# Mutations in a nanobody against a mycobacterial NUMOD4 domain-containing protein

A phenylalanine on a helix marked the site on the target, a NUMOD4 domain-containing protein from Mycobacterium. Nearby strands and loops added leucine, proline, valine and several acidic residues. All structures and outcomes described here were model predictions, and none came from an experiment.

Target sequence: MAQAASSMTFLSMAADDTEVWLPVCGYESHYEISNLGRHRGLPRQVRACPNGVERTRIVPGGILVPMRRRESDRWRIKLYRSNTPQHFDLAAVVLATFRSPAPTPDHYAQHIDGNFDNCRLENLRWALRDAAEAAV

Starting nanobody sequence: QVKLEESGGGLVQAGRSLRLSCAASEHDERINYMGWFRQAPGKERESVAVISISGGYTSYADSVKGRFTISRDNAKKTLYLQMNSLKPEDTAVYYCAAIHPQYGLRISWGQGTQVTVSS

Co-folded model of the target and the binder:
Amino acid sequence: MAQAASSMTFLSMAADDTEVWLPVCGYESHYEISNLGRHRGLPRQVRACPNGVERTRIVPGGILVPMRRRESDRWRIKLYRSNTPQHFDLAAVVLATFRSPAPTPDHYAQHIDGNFDNCRLENLRWALRDAAEAAV
Amino acid sequence: QVKLEESGGGLVQAGRSLRLSCAASEHDERINYMGWFRQAPGKERESVAVISISGGYTSYADSVKGRFTISRDNAKKTLYLQMNSLKPEDTAVYYCAAIHPQYGLRISWGQGTQVTVSS
């Protein structure tokens, strides 16, 4: 009884979904991205007081929320370096981190199932824009 | 193709230390990162620490930060996890992993080593 239940449960919950966090290129001390399409900030120390310097504060890390303008839009993330924000396509950052940089400037991160909310690595690939899609 | 062999697990009292080792049996230039993951009974496998092959990047789970240190000896192709100030919550099977992000994420897993922390 227990063996059969354990066997079925183990196979159906296979570790294929193990979440792996790797650094975002160019942001290695500040941000990570996962193969499940999540991004997070790393905690960092901020020194607030120069006199004696016992005053350090940890800016907490944590899971961050991606952005979009319209419900039908792709998800984007905002990352800071030296207090300067830069915006990135979430799916492209996942691919760049876990597969390769875009092969050419004409490649985009394609959602294989067509669902922009699914930024898991296995649902993403580099694809070339065709002329019709490039006009959009 | 990479074979990973963990060692150093065991039973230890809370507050004590253990050092895990992971020997890689072959060199694979496609490996960019190595890491330690753990799985407690009834829970999903979770990341503990990751290190780049170059040694320029390390990352830790919040629950182990400040207590665990990941390191690698490139000459010996050996990955280490120094676990200090162990807590009962650290009880799990610990897995060594070689992480190949190129061409899609591929992870080579070791067999795992049990770490049990008693109070």
């Amino acid at each position: 009884m227990a063996q059969a239940a354990s066997s079925m449960t183990f196979l159906s919950m296979a570790a294929d979904d193990t979440e792996v966090w790797l650094p975002v290129c160019g942001y290695e001390s500040h941000y990570e991205i996962s193969n499940l399409g999540r991004h997070r900030g790393l905690p960092r120390q901020v020194r607030a007081c120069p006199n004696g310097v016992e005053r350090t504060r940890i800016v907490p890390g944590g899971i961050l929320v991606p952005m979009r303008r319209r419900e039908s839009d792709r998800w984007r993330i905002k990352l800071y370096r030296s207090n300067t924000p830069q915006h990135f396509d979430l799916a492209a950052v996942v691919l760049a981190t876990f597969r390769s940089p875009a092969p050419t400037p004409d490649h985009y991160a394609q959602h294989i199932d067509g669902n922009f909310d699914n930024c898991r690595l296995e649902n993403l690939r580099w694809a070339l824009r065709d002329a019709a899609e490039a006009a959009v | 193709q990479v074979k990973l062999e963990e060692s150093g697990g065991g039973l230890v009292q809370a507050g004590r230390s253990l050092r895990l080792s992971c020997a890689a049996s072959e060199h694979d230039e496609r490996i960019n990162y190595m890491g330690w993951f753990r799985q407690a009974p009834g829970k999903e496998r979770e990341s503990v620490a990751v290190i780049s092959i170059s040694g320029g990047y390390t990352s830790y789970a919040d629950s182990v930060k400040g207590r665990f240190t990941i390191s690698r000896d490139n000459a010996k192709k050996t990955l280490y996890l120094q676990m200090n100030s162990l807590k009962p919550e650290d009880t799990a099977v610990y897995y060594c992993a070689a992480i190949h992000p190129q061409y899609g994420l591929r992870i080579s897993w070791g067999q795992g080593t049990q770490v049990t922390v008693s109070s």

Residues were numbered sequentially along each chain, not by an antibody scheme. In the starting model, binder Tyr33, Tyr57 and Pro101 covered target Leu22 and Pro23, while binder Tyr57 and Ser59 hydrogen-bonded to target Glu32. The binder's Leu105 reached target Phe98, and its framework rested on target Thr18 and Val20.

## Glutamine 102 to glycine

Binder Gln102 in CDR3 only grazed target Phe98 and Arg99. With glycine there, predicted affinity was higher, and the mutant became the running best. The contacts stayed marginal and did not explain the gain, although glycine may have eased the loop's conformation.

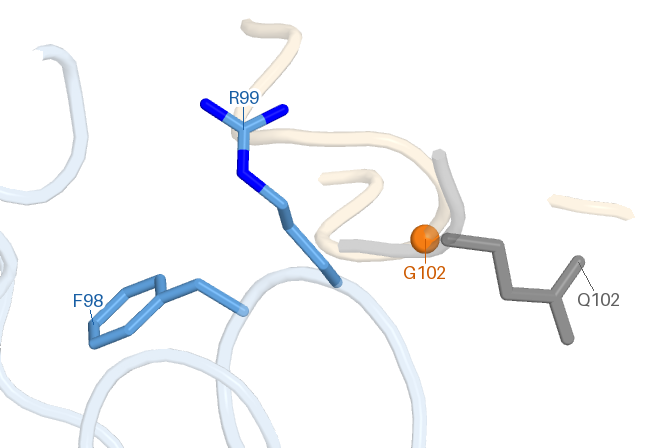
Glutamine 102 to glycine, with the old side chain in gray, the new residue in orange, and target Phe98 and Arg99 in blue. In every panel, a dashed line is a polar contact in that particular model; the text goes by what most predictions agree on, which may be fewer bonds.

## Proline 101 to threonine and leucine 105 to phenylalanine

In CDR3 of the running best, Pro101 lay against target Leu22 and Phe98, and Leu105 against target Val20, Asn35 and Phe98. The modelled interface improved, and both mutations were carried forward.

Thr101 made only light contacts, while Phe105 met target Val20, Phe98 and Leu121. Binder Gly102 gained a backbone hydrogen bond to target Arg99, as binder Tyr103 and Gly104 lost theirs to the same helix. Fuller hydrophobic packing or a rearranged loop could have helped, but neither mutation was tested alone.

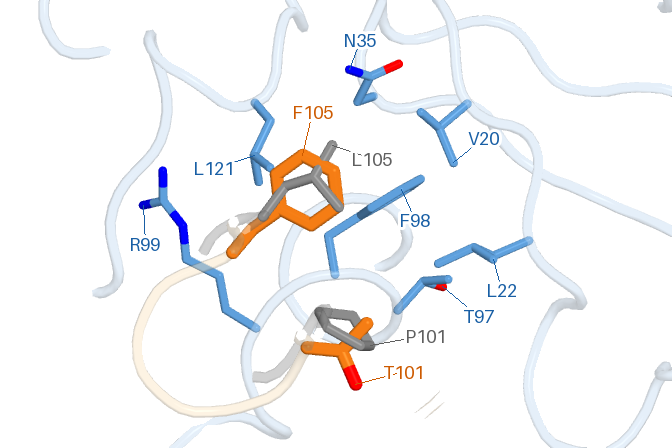
Proline 101 to threonine and leucine 105 to phenylalanine, with target residues including Val20, Leu22, Phe98 and Leu121.

## Tyrosine 33 to arginine

Binder Tyr33 in CDR1 rested on target Leu22 and Pro23. Arginine was predicted to diminish binding greatly and was discarded. It kept only the Leu22 contact, and the pose shifted. Binder Phe105 picked up target Asn35, but binder Gly102 lost its backbone bonds to target Phe98 and Arg99, and binder Trp109 its bond to target Asp16. A flexible, charged chain probably covered this nonpolar patch less well than a ring.

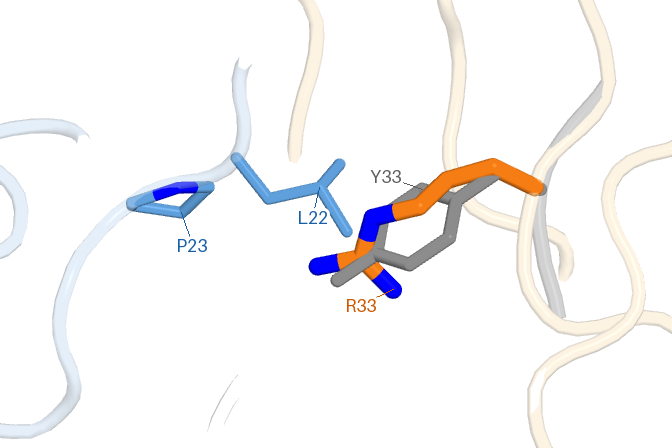
Tyrosine 33 to arginine beside target Leu22 and Pro23, with the old binder laid onto the new pose.

## Tyrosine 57 to tryptophan

Binder Tyr57 in CDR2 touched target Pro23 and hydrogen-bonded to Glu32. The mutation was computed to be favorable and entered the running best. Trp57 spread across target Leu22, Pro23 and Glu32 and hydrogen-bonded to the Glu28 backbone. The indole likely offered both a broader surface and a well-placed NH donor.

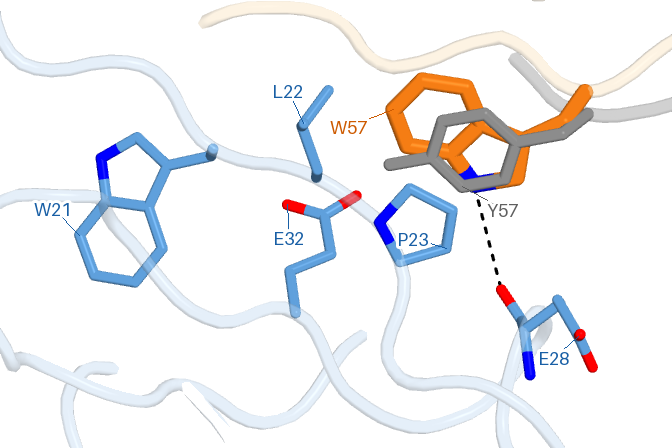
Tyrosine 57 to tryptophan, with target Trp21, Leu22, Pro23, Glu28 and Glu32.

## Tryptophan 57 to phenylalanine

Phenylalanine next replaced binder Trp57, which spanned target Leu22, Pro23 and Glu32 and bonded to Glu28. Predicted affinity was lower, so tryptophan stayed. Phe57 retained Pro23 and Glu32, but the smaller ring missed Leu22 and had no donor for Glu28, which plausibly accounted for the loss.

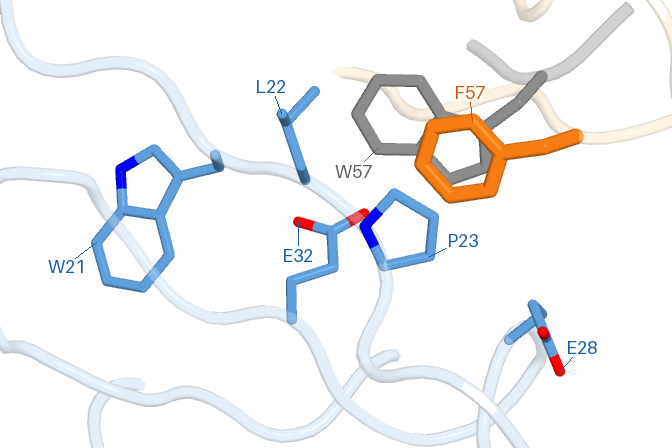
Tryptophan 57 to phenylalanine, near target Leu22, Pro23, Glu28 and Glu32.

## Glycine 104 to tyrosine

Binder Gly104 in CDR3 had no persistent contact with the target. Tyrosine was predicted to be harmless but no help, and was not kept. Its ring merely brushed target Phe98 and Arg99, apparently burying too little surface to matter.

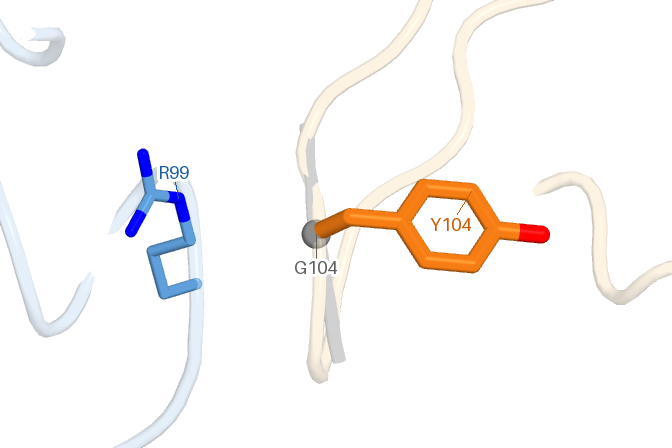
Glycine 104 to tyrosine, with target Arg99.

## Isoleucine 107 to histidine

Binder Ile107 in CDR3 lay just within reach of target Asp16 and Val20. The modelled interface deteriorated sharply with histidine, and the running best stood. His107 pressed against Asp16 and hydrogen-bonded to it, but no longer touched Val20. The new bond may not have repaid the cost of partly burying polar groups beside a hydrophobic patch.

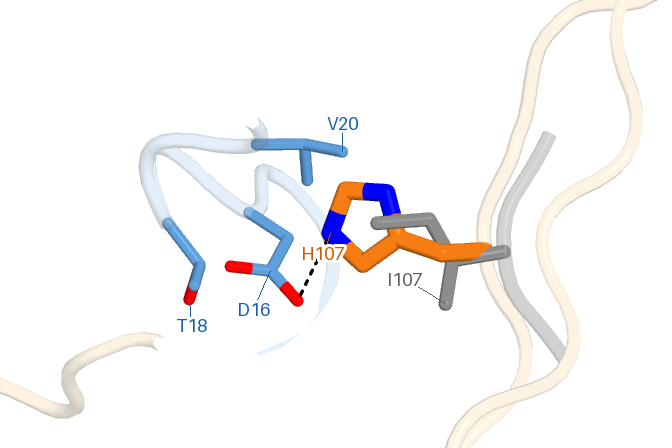
Isoleucine 107 to histidine, with target Asp16, Thr18 and Val20.

## Tyrosine 33 to aspartate and isoleucine 107 to serine

This mutant altered binder Tyr33, which covered target Leu22 and Pro23, and binder Ile107, which skimmed target Asp16 and Val20. The pair was predicted to be very harmful and was dropped. The nanobody could not be placed reliably, so no new contacts could be assigned. Loss of nonpolar surface was a possible cause, though each mutation's share was unknown.

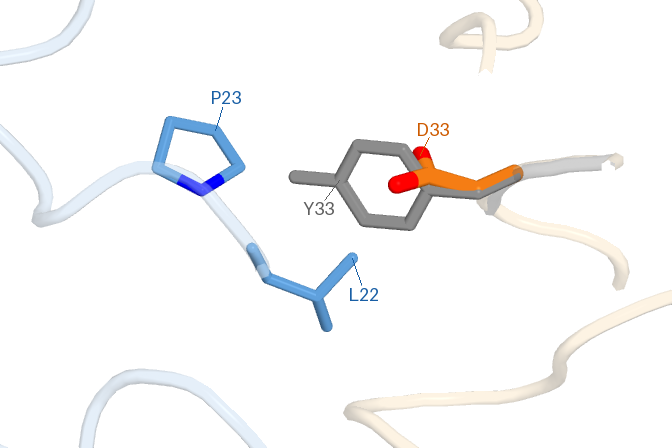
Tyrosine 33 to aspartate beside target Leu22 and Pro23, with the mutant laid onto the earlier design's pose.

## Tryptophan 57 to tyrosine and isoleucine 107 to leucine

Binder Trp57 engaged target Leu22, Pro23, Glu28 and Glu32, whereas binder Ile107 hardly met target Asp16 and Val20. Changing both was computed to be unfavorable, and neither change was retained. Leu107 settled against Val20. Tyr57 touched Pro23 and bonded to Glu32 but gave up Leu22 and Glu28, the likelier cause given the earlier comparison of tyrosine with tryptophan.

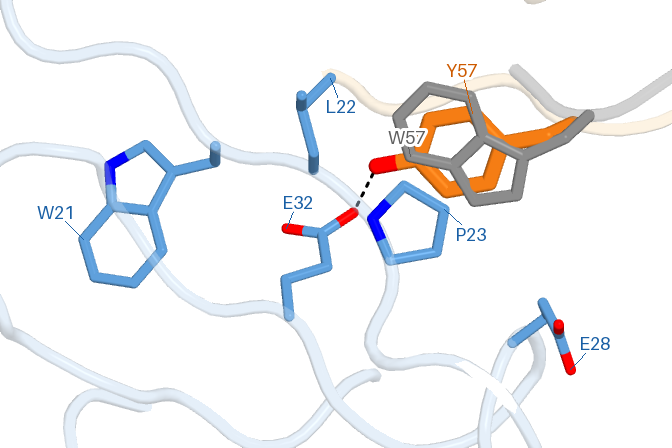
Tryptophan 57 to tyrosine, with target Leu22, Pro23, Glu28 and Glu32.

## Glycine 56 to serine

Binder Gly56 in CDR2 made no lasting target contact. Serine left predicted affinity about the same, and glycine remained. Ser56 also stayed clear of the target, which presumably offered its hydroxyl no partner.

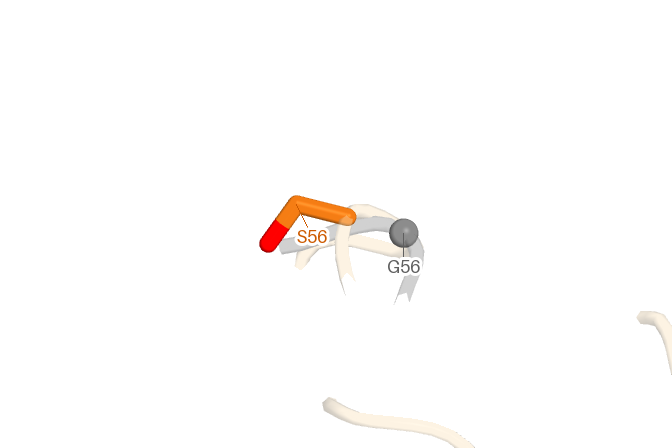
Glycine 56 to serine, with no target residue close enough to draw.

## Isoleucine 107 to leucine

Binder Ile107, at the fringe of target Asp16 and Val20, was now changed to leucine alone. The mutation was computed to be neutral and was not adopted. Leu107 leaned on Val20, suggesting that either aliphatic side chain suited this spot. The result also pointed to position 57 as the source of the loss when leucine was paired with Tyr57.

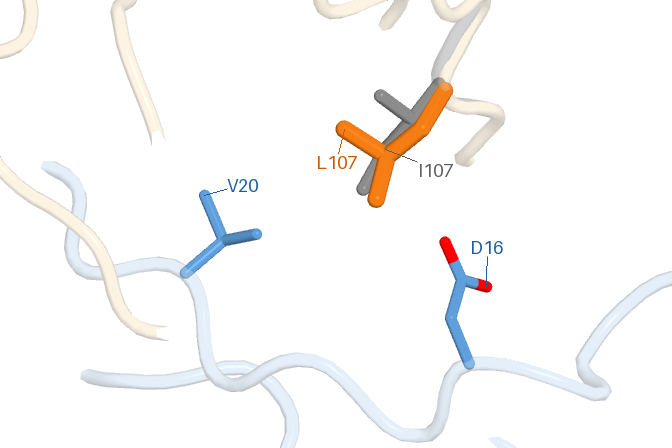
Isoleucine 107 to leucine, with target Asp16 and Val20.

## Methionine 34 to leucine

Binder Met34 in CDR1 did not consistently touch the target. The modelled interface neither improved nor deteriorated, so methionine was kept. Leu34 likewise made no stable contact, as expected of a position that usually faces the nanobody core.

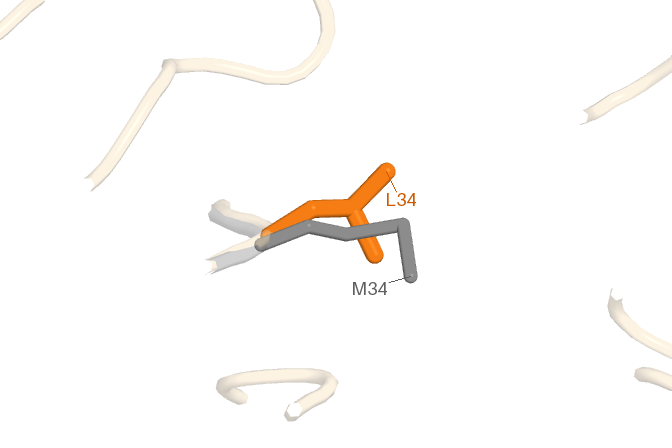
Methionine 34 to leucine, with no target residue near enough to show.

## Glutamate 29 to aspartate

Binder Glu29, also in CDR1, had no regular partner on the target. Predicted binding was essentially unchanged, and the running best stood. Asp29 found no partner either, so shortening the acidic side chain probably went unfelt at the interface.

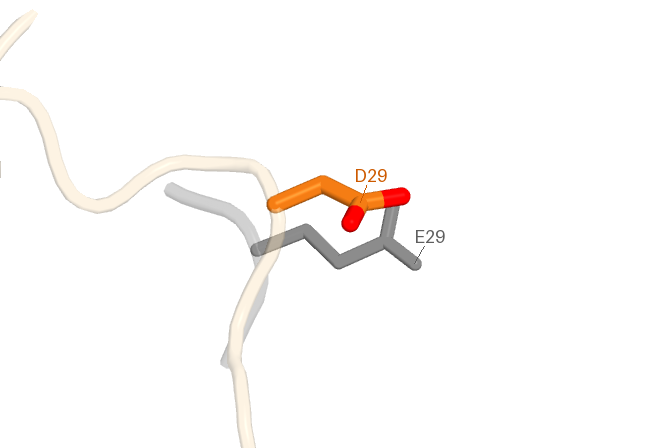
Glutamate 29 to aspartate, with no target residue in drawing range.

## Tyrosine 33 to isoleucine and tryptophan 57 to tyrosine

Binder Tyr33 and Trp57 both lay on target Leu22 and Pro23, with Trp57 also reaching target Glu28 and Glu32. Predicted affinity was far lower for the double mutant, which was set aside. Ile33 held only Leu22, and Tyr57 only Pro23. The pose shifted, and binder Arg45, Gly102 and Phe105 lost their interactions with target Thr18, Arg99 and Phe98, respectively. Shrinking both side chains may have loosened a shared anchor.

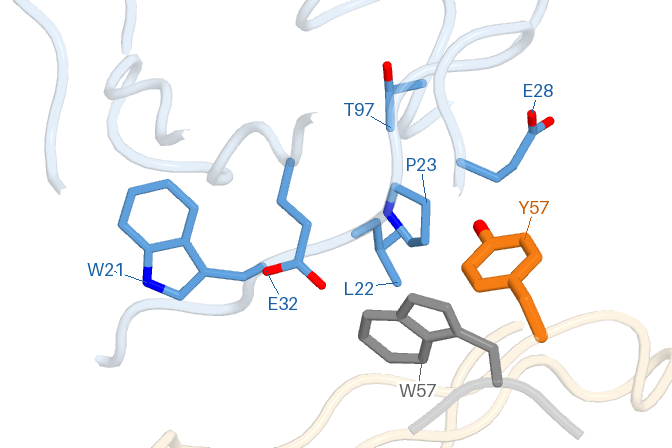
Tryptophan 57 to tyrosine, with target residues including Leu22, Pro23, Glu32 and Thr97.

## Tryptophan 57 to valine

Valine was substituted for binder Trp57, the partner of target Leu22, Pro23, Glu28 and Glu32. It was predicted to diminish binding severely, and tryptophan again remained. Val57 touched only Pro23. Its larger penalty than phenylalanine suggested that ring surface mattered here, beyond any hydrogen bond.

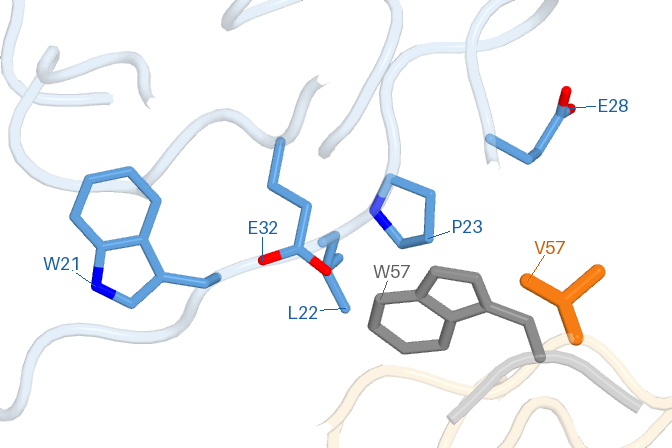
Tryptophan 57 to valine, with target Leu22, Pro23, Glu28 and Glu32.

## Tyrosine 103 to serine

Binder Tyr103 in CDR3 made glancing contact with target Arg99. Serine was predicted to be harmless, but brought no gain and was not kept. Ser103 had no persistent contact, implying that the ring had contributed little.

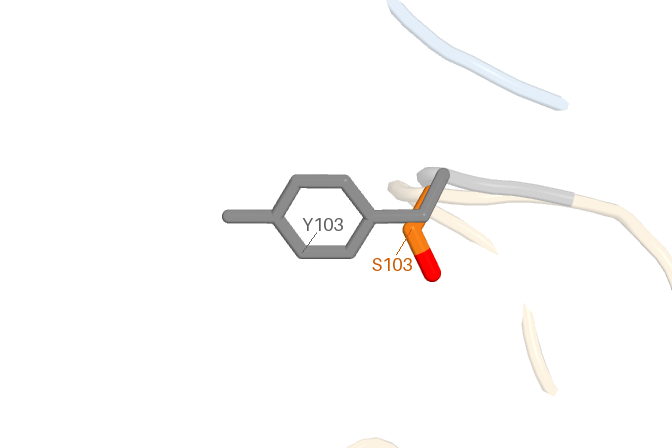
Tyrosine 103 to serine, with no target residue close enough to draw.

## The final design

The best design combined proline 101 to threonine, glutamine 102 to glycine, leucine 105 to phenylalanine and tyrosine 57 to tryptophan. Its predicted affinity was far higher than that of the starting nanobody, and its interface was modelled with confidence.

Final sequence: QVKLEESGGGLVQAGRSLRLSCAASEHDERINYMGWFRQAPGKERESVAVISISGGWTSYADSVKGRFTISRDNAKKTLYLQMNSLKPEDTAVYYCAAIHTGYGFRISWGQGTQVTVSS

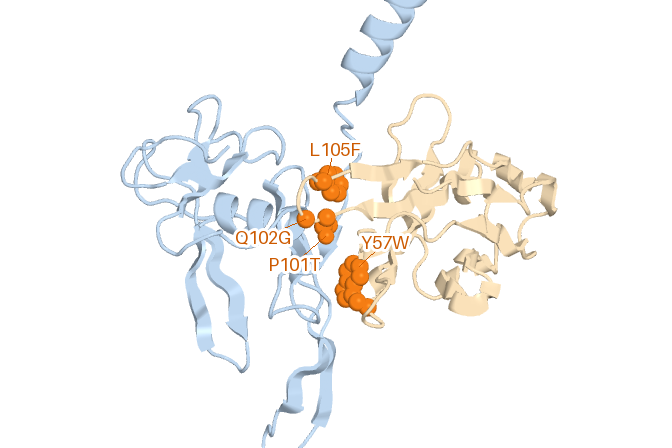
The final complex, with the target in pale blue, the binder in pale orange and side chains that differ from the start as orange spheres.

## What the predictions favored

The predictions favored aromatic cover for target Leu22 and Pro23: tyrosine at binder position 33, and tryptophan at 57, which also bonded to the target Glu28 backbone. In CDR3 they favored Gly102, whose backbone bonded to target Phe98 and Arg99, along with the pair Thr101 and Phe105. In the final model the threonine rested on target Phe98, and the phenylalanine on target Val20, Asn35, Phe98 and Leu121.

Binder Phe37, Arg45 and Trp109 completed the interface along target Asp16, Thr18 and Val20, and binder Ser59 bonded to target Glu32, although these four were never varied. The mutations tried at binder positions 29, 34, 56, 103 and 104 made little computed difference. Position 107 accepted isoleucine or leucine. The predictions argued against histidine there, against arginine in place of the ring at 33, and against side chains smaller than tryptophan at 57.